# Mutations in an antibody Fv against a Bacteriovoracales FeS cluster biogenesis protein

The starting design is an antibody Fv that sits across helices, strands and loops of an FeS cluster biogenesis domain-containing protein from Bacteriovoracales.

Target: MENQSDNAQQSEHYNIDRSQVVLPQLTFTQVAQDQLNLMLENDFTLQGKYLRILISGKGCEGFKYSIGFHNLNDDDFLIPVPCMDIEVIIDPFTAFYLGETLIDYQFNYINDEEGFVVTNKQQEEFQGKFWRKDKTKIPPKAEAL

Starting Fv: VH: QVQLQESGPGLVKPSETLSLTCTVSGFSLSHSNLHWVRQAPGKGLEWLGVILGRGITFYNTPFTSRLTISVDTSKNQFSLKLSSVTAADTAVYYCARSRNRAIKHWGQGTLVTVSS VL: EIVLTQSPDFQSVTPKEKVTITCRASQSIDYSLHWYQQKPDQSPKLLIKHARYSESGIPSRFSGSGSGTDFTLTINSLEAEDAATYYCQQDSSFPFTFGQGTKLEIK

Predicted starting complex, target first:
């Protein structure tokens, strides 16, 4: 699981107005649901942790994502996923950009790789640098105190 | 609509085994953490233990030698057995469910009196 | 074992007043603290989960705050129907534990 210090500090650094963040709509494929249920049923060390989705970086193809179990942070949104009766935690920066997002689980039999795949339906809107000129695509800042 | 219902004898003699069953509907036993909680008359809530979806159990420390929680998926039931009971085990017994955290769904509770 | 100590044990309150109930953990439990309401002869009802998130259907007058070792349940404008016993509960580590309870009565 990724070290949270960089991303948590970046979230606090942005000082995002949480009241203006439209919460993402998360869809889990049946394969992803089955894998998550298996993990939660078989690994009691996940007791007290939540499934976190976060933007872990950006490249020329847009945002990069990570997904894993983590502790709840002070600024997190707690987003229910009714079909699984679980909650997902998402920092305000990530929540602003996720929109409609699909979580899948894939297995590549050729190289025995497997894992969760996060697909943001709006991912192409964040390729390159020019989209940053649109101020509606920049997270709103909270009032200074 | 999630439901849990406790059943079992309301009177148990000292030194015998208290046996309760919780019948459930509206959720999958294998995807649930299934708890027993009790409350002595006029007292607070006491967590007894939990069985996780794959059968792993955790019991509160005073009960580790006397308590057994088990699941029968074919009957949509989970059960409690508490051996060697005394008057101190007189309580309302609740079965309850959590998905992975906070206990959201509770049965009505059933009073069990331990008396000669 | 994590001990949860609630304060006060009992409080008699006039309707419309603000009520604050505290829960102190014997060691840090981060946000793994939940609040339950239990009315006489009823099962407990989940009010607040993860210290600060209201369960669906809970009136907005109920709120929770805190983290680590010190937690608060607040009822901003007490209604007569809120007469009940309130419990905090932790699930940070096994065994799970409840606070001793806080009984609220309406004058």
């Amino acid at each position: 699981m990724e070290n949270q210090s960089d991303n948590a500090q970046q979230s606090e650094h942005y000082n995002i107005d949480r009241s203006q963040v439209v919460l993402p709509q998360l869809t889990f494929t049946q394969v992803a649901q089955d894998q998550l249920n298996l993990m939660l049923e078989n690994d009691f060390t996940l007791q007290g942790k939540y499934l976190r989705i976060l933007i872990s970086g950006k490249g020329c193809e847009g945002f990069k994502y990570s997904i894993g179990f983590h502790n709840l942070n002070d600024d997190d949104f707690l987003i229910p996923v009714p079909c699984m009766d679980i909650e997902v935690i998402i920092d305000p920066f990530t929540a602003f950009y996720l929109g409609e997002t699909l979580i899948d689980y894939q297995f590549n039999y050729i190289n025995d790789e497997e894992g969760f795949v996060v697909t943001n339906k709006q991912q192409e809107e964040f390729q390159g640098k020019f989209w940053r000129k649109d101020k509606t695509k920049i997270p709103p800042k909270a009032e200074a105190l | 609509q999630v439901q849990l219902q406790e059943s079992g004898p309301g009177l148990v003699k000292p030194s015998e085994t208290l046996s309760l069953t919780c019948t459930v509907s509206g959720f999958s036993l294998s995807h649930s953490n299934l708890h027993w909680v009790r409350q002595a008359p006029g007292k607070g809530l006491e967590w007894l233990g939990v069985i996780l979806g794959r059968g792993i159990t955790f019991y509160n420390t005073p009960f580790t030698s006397r308590l057994t929680i088990s699941v029968d998926t074919s009957k949509n039931q989970f059960s409690l057995k508490l051996s060697s009971v005394t008057a101190a085990d007189t309580a309302v017994y609740y079965c309850a469910r959590s998905r992975n955290r906070a206990i959201k769904h509770w049965g009505q509770g059933t009073l069990v009196t331990v008396s000669s | 074992e994590i001990v949860l100590t609630q304060s006060p044990d009992f409080q008699s309150v006039t309707p419309k007043e603000k009520v604050t109930i505290t829960c102190r953990a014997s060691q840090s439990i981060d946000y793994s603290l939940h609040w339950y309401q239990q009315k006489p002869d009823q099962s407990p009802k989940l009010l607040i989960k993860h210290a600060r998130y209201s369960e669906s259907g809970i009136p907005s007058r109920f709120s929770g705050s805190g983290s680590g070792t010190d937690f608060t349940l607040t009822i901003n404008s007490l209604e007569a129907e809120d007469a009940a016993t309130y419990y905090c509960q932790q699930d940070s580590s096994f065994p799970f534990t409840f606070g001793q309870g806080t009984k609220l009565e309406i004058k």

Binder residues are prefixed H: (heavy) or L: (light), target residues have no prefix, and numbering is sequential along each chain. Nothing here was measured; the structures and effects all come from structure prediction.

H:H31, H:R54 and H:F58 cover the helical stretch containing N37, E41, N42 and F44, while CDR-H3 reaches N37, G48 and M84 through I86. The light chain lies against Y50, L78 and the loop from L72 to D76. H:R97 and L:K49 form salt bridges with D85 and E87, respectively. Each mutant is compared with its parent, the best design so far.

## H:R99->Y

Tyrosine at this CDR-H3 position is predicted to impair binding severely. The arginine hydrogen-bonds to N37 and the M84 backbone while lying along D85 and I86, and the mutant cannot be placed reliably. A rigid, neutral ring probably cannot replace a flexible cation that links both partners beside an aspartate.

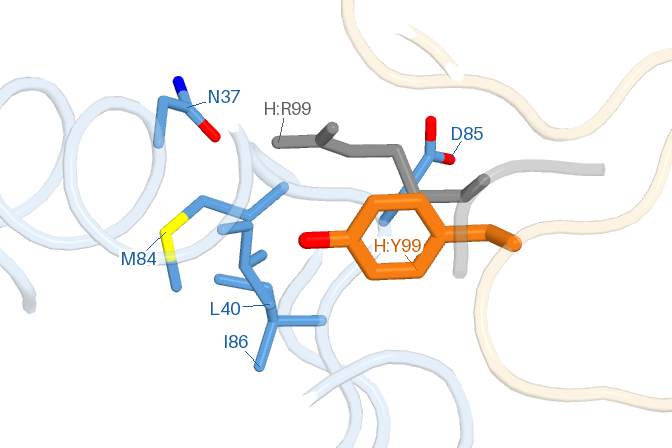
H:R99->Y, with the old side chain gray, the new one orange, and target residues N37, L40, M84, D85 and I86 blue. The close-ups each come from a single predicted structure, whose polar contacts are dashed; the description keeps to bonds found in a majority of the models.

## L:H50->F

This CDR-L2 mutation is also expected to impair binding greatly. The histidine rests against Y50 and L78 and hydrogen-bonds to Y50. With phenylalanine the docking becomes uncertain, perhaps because its ring has no nitrogen to make that bond.

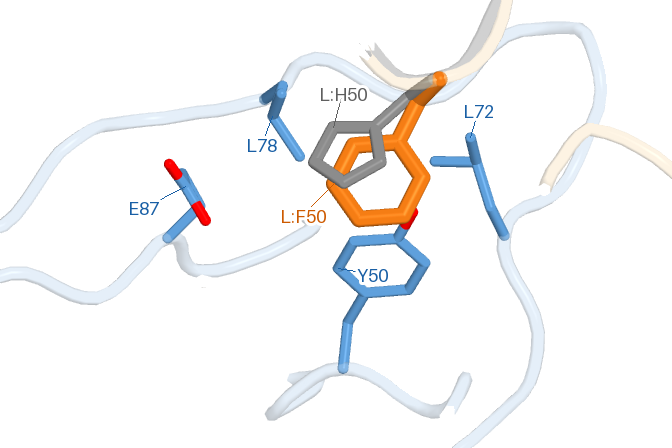
L:H50->F, laid onto the parent's pose, with Y50, L72, L78 and E87.

## H:R101->H

Histidine here in CDR-H3 is predicted to improve binding substantially. Arginine engages only G48, through packing and a backbone hydrogen bond. Histidine fits against G48, K49 and Y50 and bonds to the K49 backbone. The compact ring plausibly suits this surface better, and avoids a full positive charge near K49. This mutant becomes the parent.

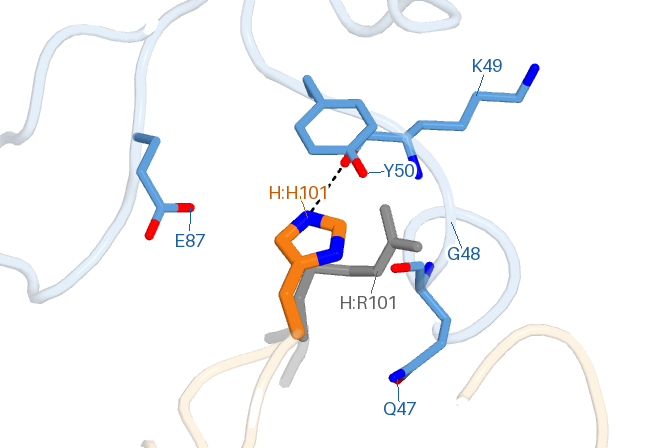
H:R101->H beside Q47, G48, K49, Y50 and E87.

## H:R54->N

Shortening this CDR-H2 residue to asparagine sharply impairs predicted binding. The parent's arginine lies over E41 and N42 and hydrogen-bonds to N42, whereas the mutant has no well-defined placement. Asparagine may lack both the reach and the charge that suit this acidic patch.

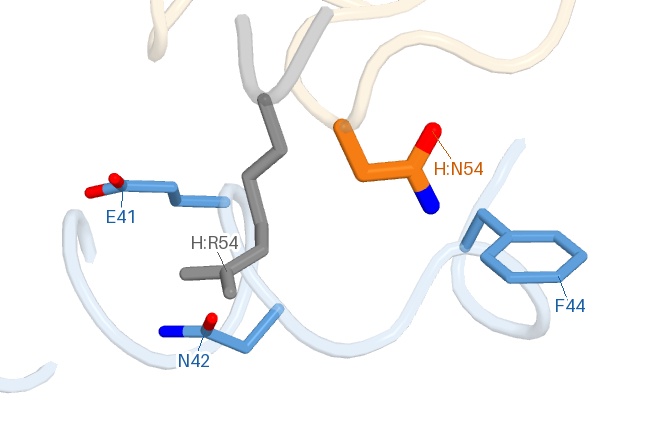
H:R54->N with E41, N42 and F44.

## H:L52->D

Aspartate at this CDR-H2 site is predicted to impair binding heavily. The leucine only grazes F44, so lost contact hardly explains why no convincing complex emerges. The cost may lie in bringing a carboxylate close to an aromatic ring on an already acidic surface.

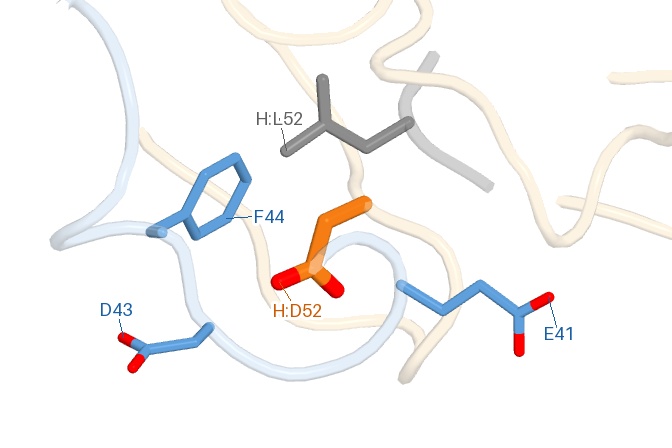
H:L52->D near E41, D43 and F44.

## H:K104->R and L:R52->Y

Together, these mutations greatly impair modelled binding. H:R104 keeps the lysine's salt bridge to D85 and adds one to E87. However, L:Y52 finds no stable partner where arginine packed against D74 and bonded to its backbone, and L:Y53 loses touch with L72. The light-chain losses look the likelier cause, though neither mutation is tested alone.

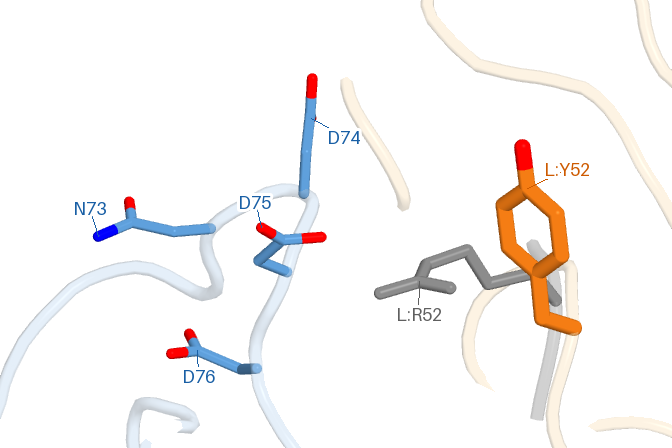
L:R52->Y beside N73, D74, D75 and D76.

## L:H50->L

Leucine in place of this histidine is predicted to impair binding markedly. Packing against Y50 and L78 survives, and L:K49 gains contact with E87, but the hydrogen bond to Y50 disappears, as does the one from H:R54 to N42. Hydrophobic bulk alone seems insufficient here.

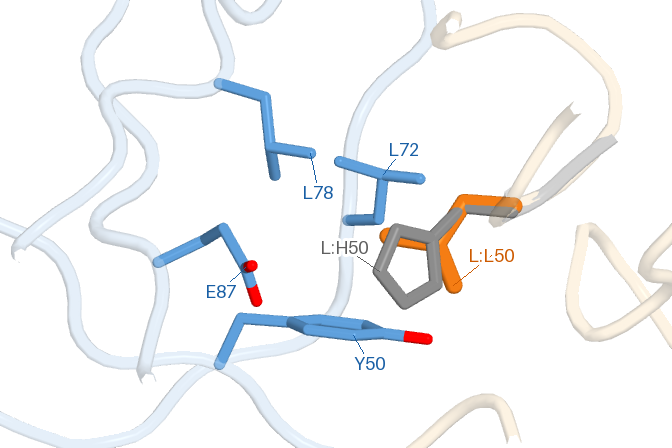
L:H50->L among Y50, L72, L78 and E87.

## L:Y53->K

Predicted binding is badly impaired by lysine at this CDR-L2 position. The tyrosine covers L72 and L78 and hydrogen-bonds to the D76 backbone; with lysine, the Fv's position is uncertain. The two leucines presumably prefer a broad ring to a slender, charged chain.

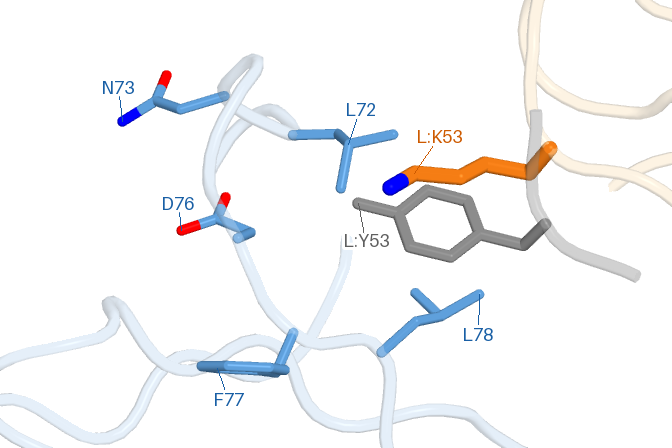
L:Y53->K with L72, N73, D76, F77 and L78.

## H:R99->S

Serine here is expected to impair binding drastically. In the parent, arginine bonds to N37 and the M84 backbone and contacts L40, D85 and I86. Serine is probably too short to span them, and no dependable docking results. Since tyrosine also fares badly, arginine's chemistry appears to matter beyond its size.

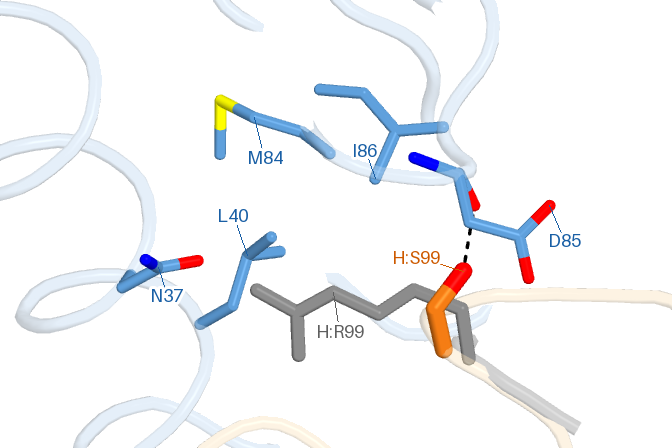
H:R99->S facing N37, L40, M84, D85 and I86.

## H:G53->P

Proline in CDR-H2 is predicted to improve binding. Glycine makes no lasting contact, whereas the proline ring rests on E41. Elsewhere, H:I56 meets F44 and H:N33 gains a hydrogen bond to Q47, while the H:N100 backbone loses its own. Proline may both add surface and stiffen the loop in a useful shape. The new parent carries it alongside H:R101->H.

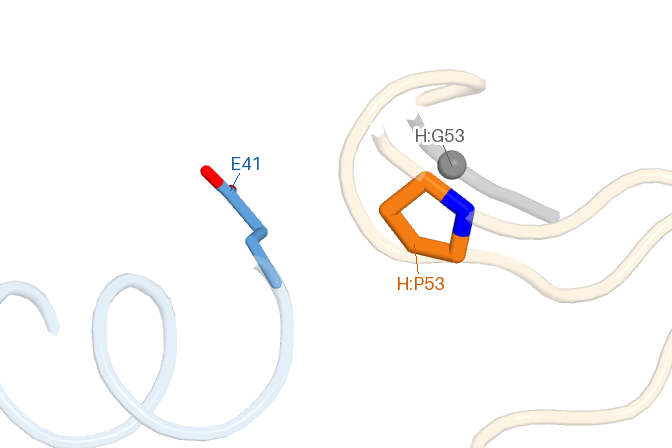
H:G53->P next to E41.

## H:N100->R

This CDR-H3 mutation impairs computed binding. Asparagine only brushes the target, while arginine packs against L40 and I86 and bonds to the backbones of L46 and K49. In exchange, H:N33 loses its bond to Q47 and H:H101 its packing against G48. The larger residue may gain contacts by displacing its neighbors.

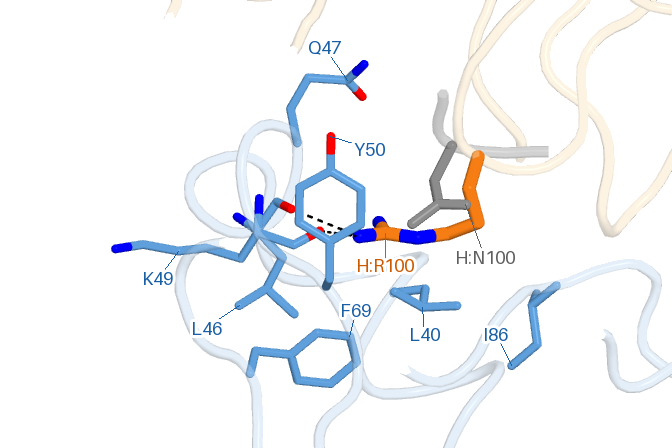
H:N100->R amid L40, L46, Q47, K49, Y50, F69 and I86.

## H:P53->R and H:R54->Q

This pair is predicted to impair binding strongly. H:R53 retains contact with E41 and adds packing and a backbone hydrogen bond at L40, and H:N100 gains bonds to Q47 and K49. H:Q54 touches E41 and N42 but lacks the parent's salt bridge to E41 and hydrogen bond to N42. Losing those, losing proline's rigidity, or both could be responsible.

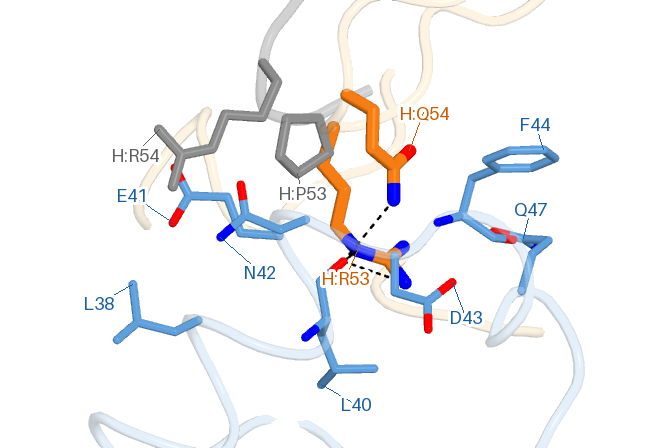
H:P53->R and H:R54->Q with L38, L40, E41, N42, D43, F44 and Q47.

## L:H50->Q

With glutamine here, binding is predicted to be impaired. It preserves the hydrogen bond and packing with Y50 but trades L78 for L72, while H:N100 gains bonds to the L46 and K49 backbones. The setback is smaller than with phenylalanine or leucine, suggesting that the polar bond matters and that histidine's shape contributes too.

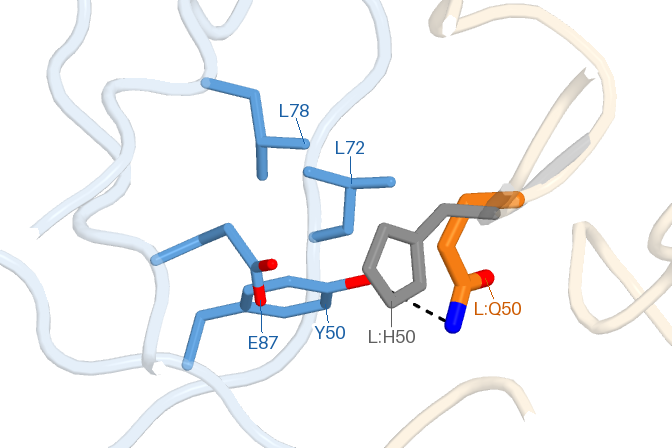
L:H50->Q with Y50, L72, L78 and E87.

## H:H31->T

Threonine in CDR-H1 is expected to impair binding. Histidine leans on N37 and hydrogen-bonds to E41, whereas threonine merely packs against E41, probably being too short to do both jobs. New H:N100 bonds to the G48 and K49 backbones apparently do not compensate.

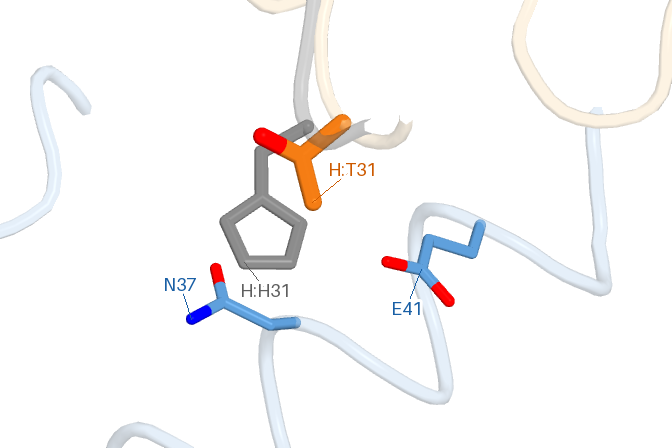
H:H31->T beside N37 and E41.

## L:Y53->F and L:F96->R

These mutations are jointly predicted to improve binding. L:F53 still covers L72 and L78, and although its hydrogen bond to the D76 backbone goes with the hydroxyl, L:R52 now bonds there. In CDR-L3, L:F96 has no persistent contact in the parent, and arginine only skims Q47. The contacts do not clearly explain the gain, and neither mutation can be credited alone. Both are kept.

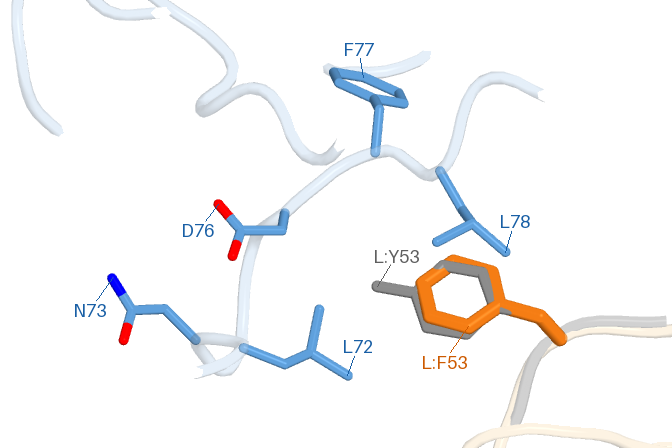
L:Y53->F with L72, N73, D76, F77 and L78.

## What this target wants from a binder

The best design combines H:G53->P, H:R101->H, L:Y53->F and L:F96->R. Its interface is modelled with confidence, and its predicted binding is much improved over the start.

Final Fv: VH: QVQLQESGPGLVKPSETLSLTCTVSGFSLSHSNLHWVRQAPGKGLEWLGVILPRGITFYNTPFTSRLTISVDTSKNQFSLKLSSVTAADTAVYYCARSRNHAIKHWGQGTLVTVSS VL: EIVLTQSPDFQSVTPKEKVTITCRASQSIDYSLHWYQQKPDQSPKLLIKHARFSESGIPSRFSGSGSGTDFTLTINSLEAEDAATYYCQQDSSFPRTFGQGTKLEIK

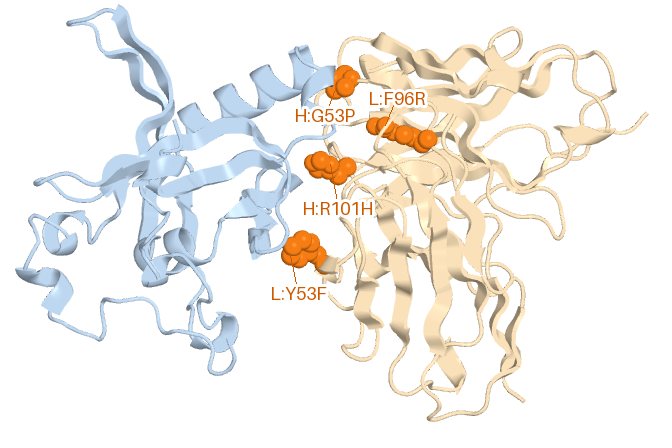
The final complex, with the target pale blue, the binder pale orange, and side chains that differ from the start as orange spheres.

The predictions favor long, positive side chains against this target's acidic surface: H:R54 at E41 and N42, and H:R99 spanning N37 and M84 through I86. H:R97 at D85, L:K49 at E87 and L:R52 along the D74 loop fit that pattern, though none is mutated alone.

Elsewhere they favor rings. Histidines combine packing with hydrogen bonding: H:H31 at N37 and E41, H:H101 along Q47 through Y50, and L:H50 at Y50. H:P53 suits the surface of E41, an aromatic such as L:F53 covers L72 and L78, and the hydrophobic H:L52, H:I56 and H:F58 gather around F44.

They disfavor replacing H:R54 or H:R99 with short polar residues, putting charge in place of H:L52 or L:F53, and giving up either the ring or the polarity of L:H50. Extra contacts are no guarantee of better predicted binding, particularly when a bulky residue such as H:R100 makes them while its neighbors lose theirs.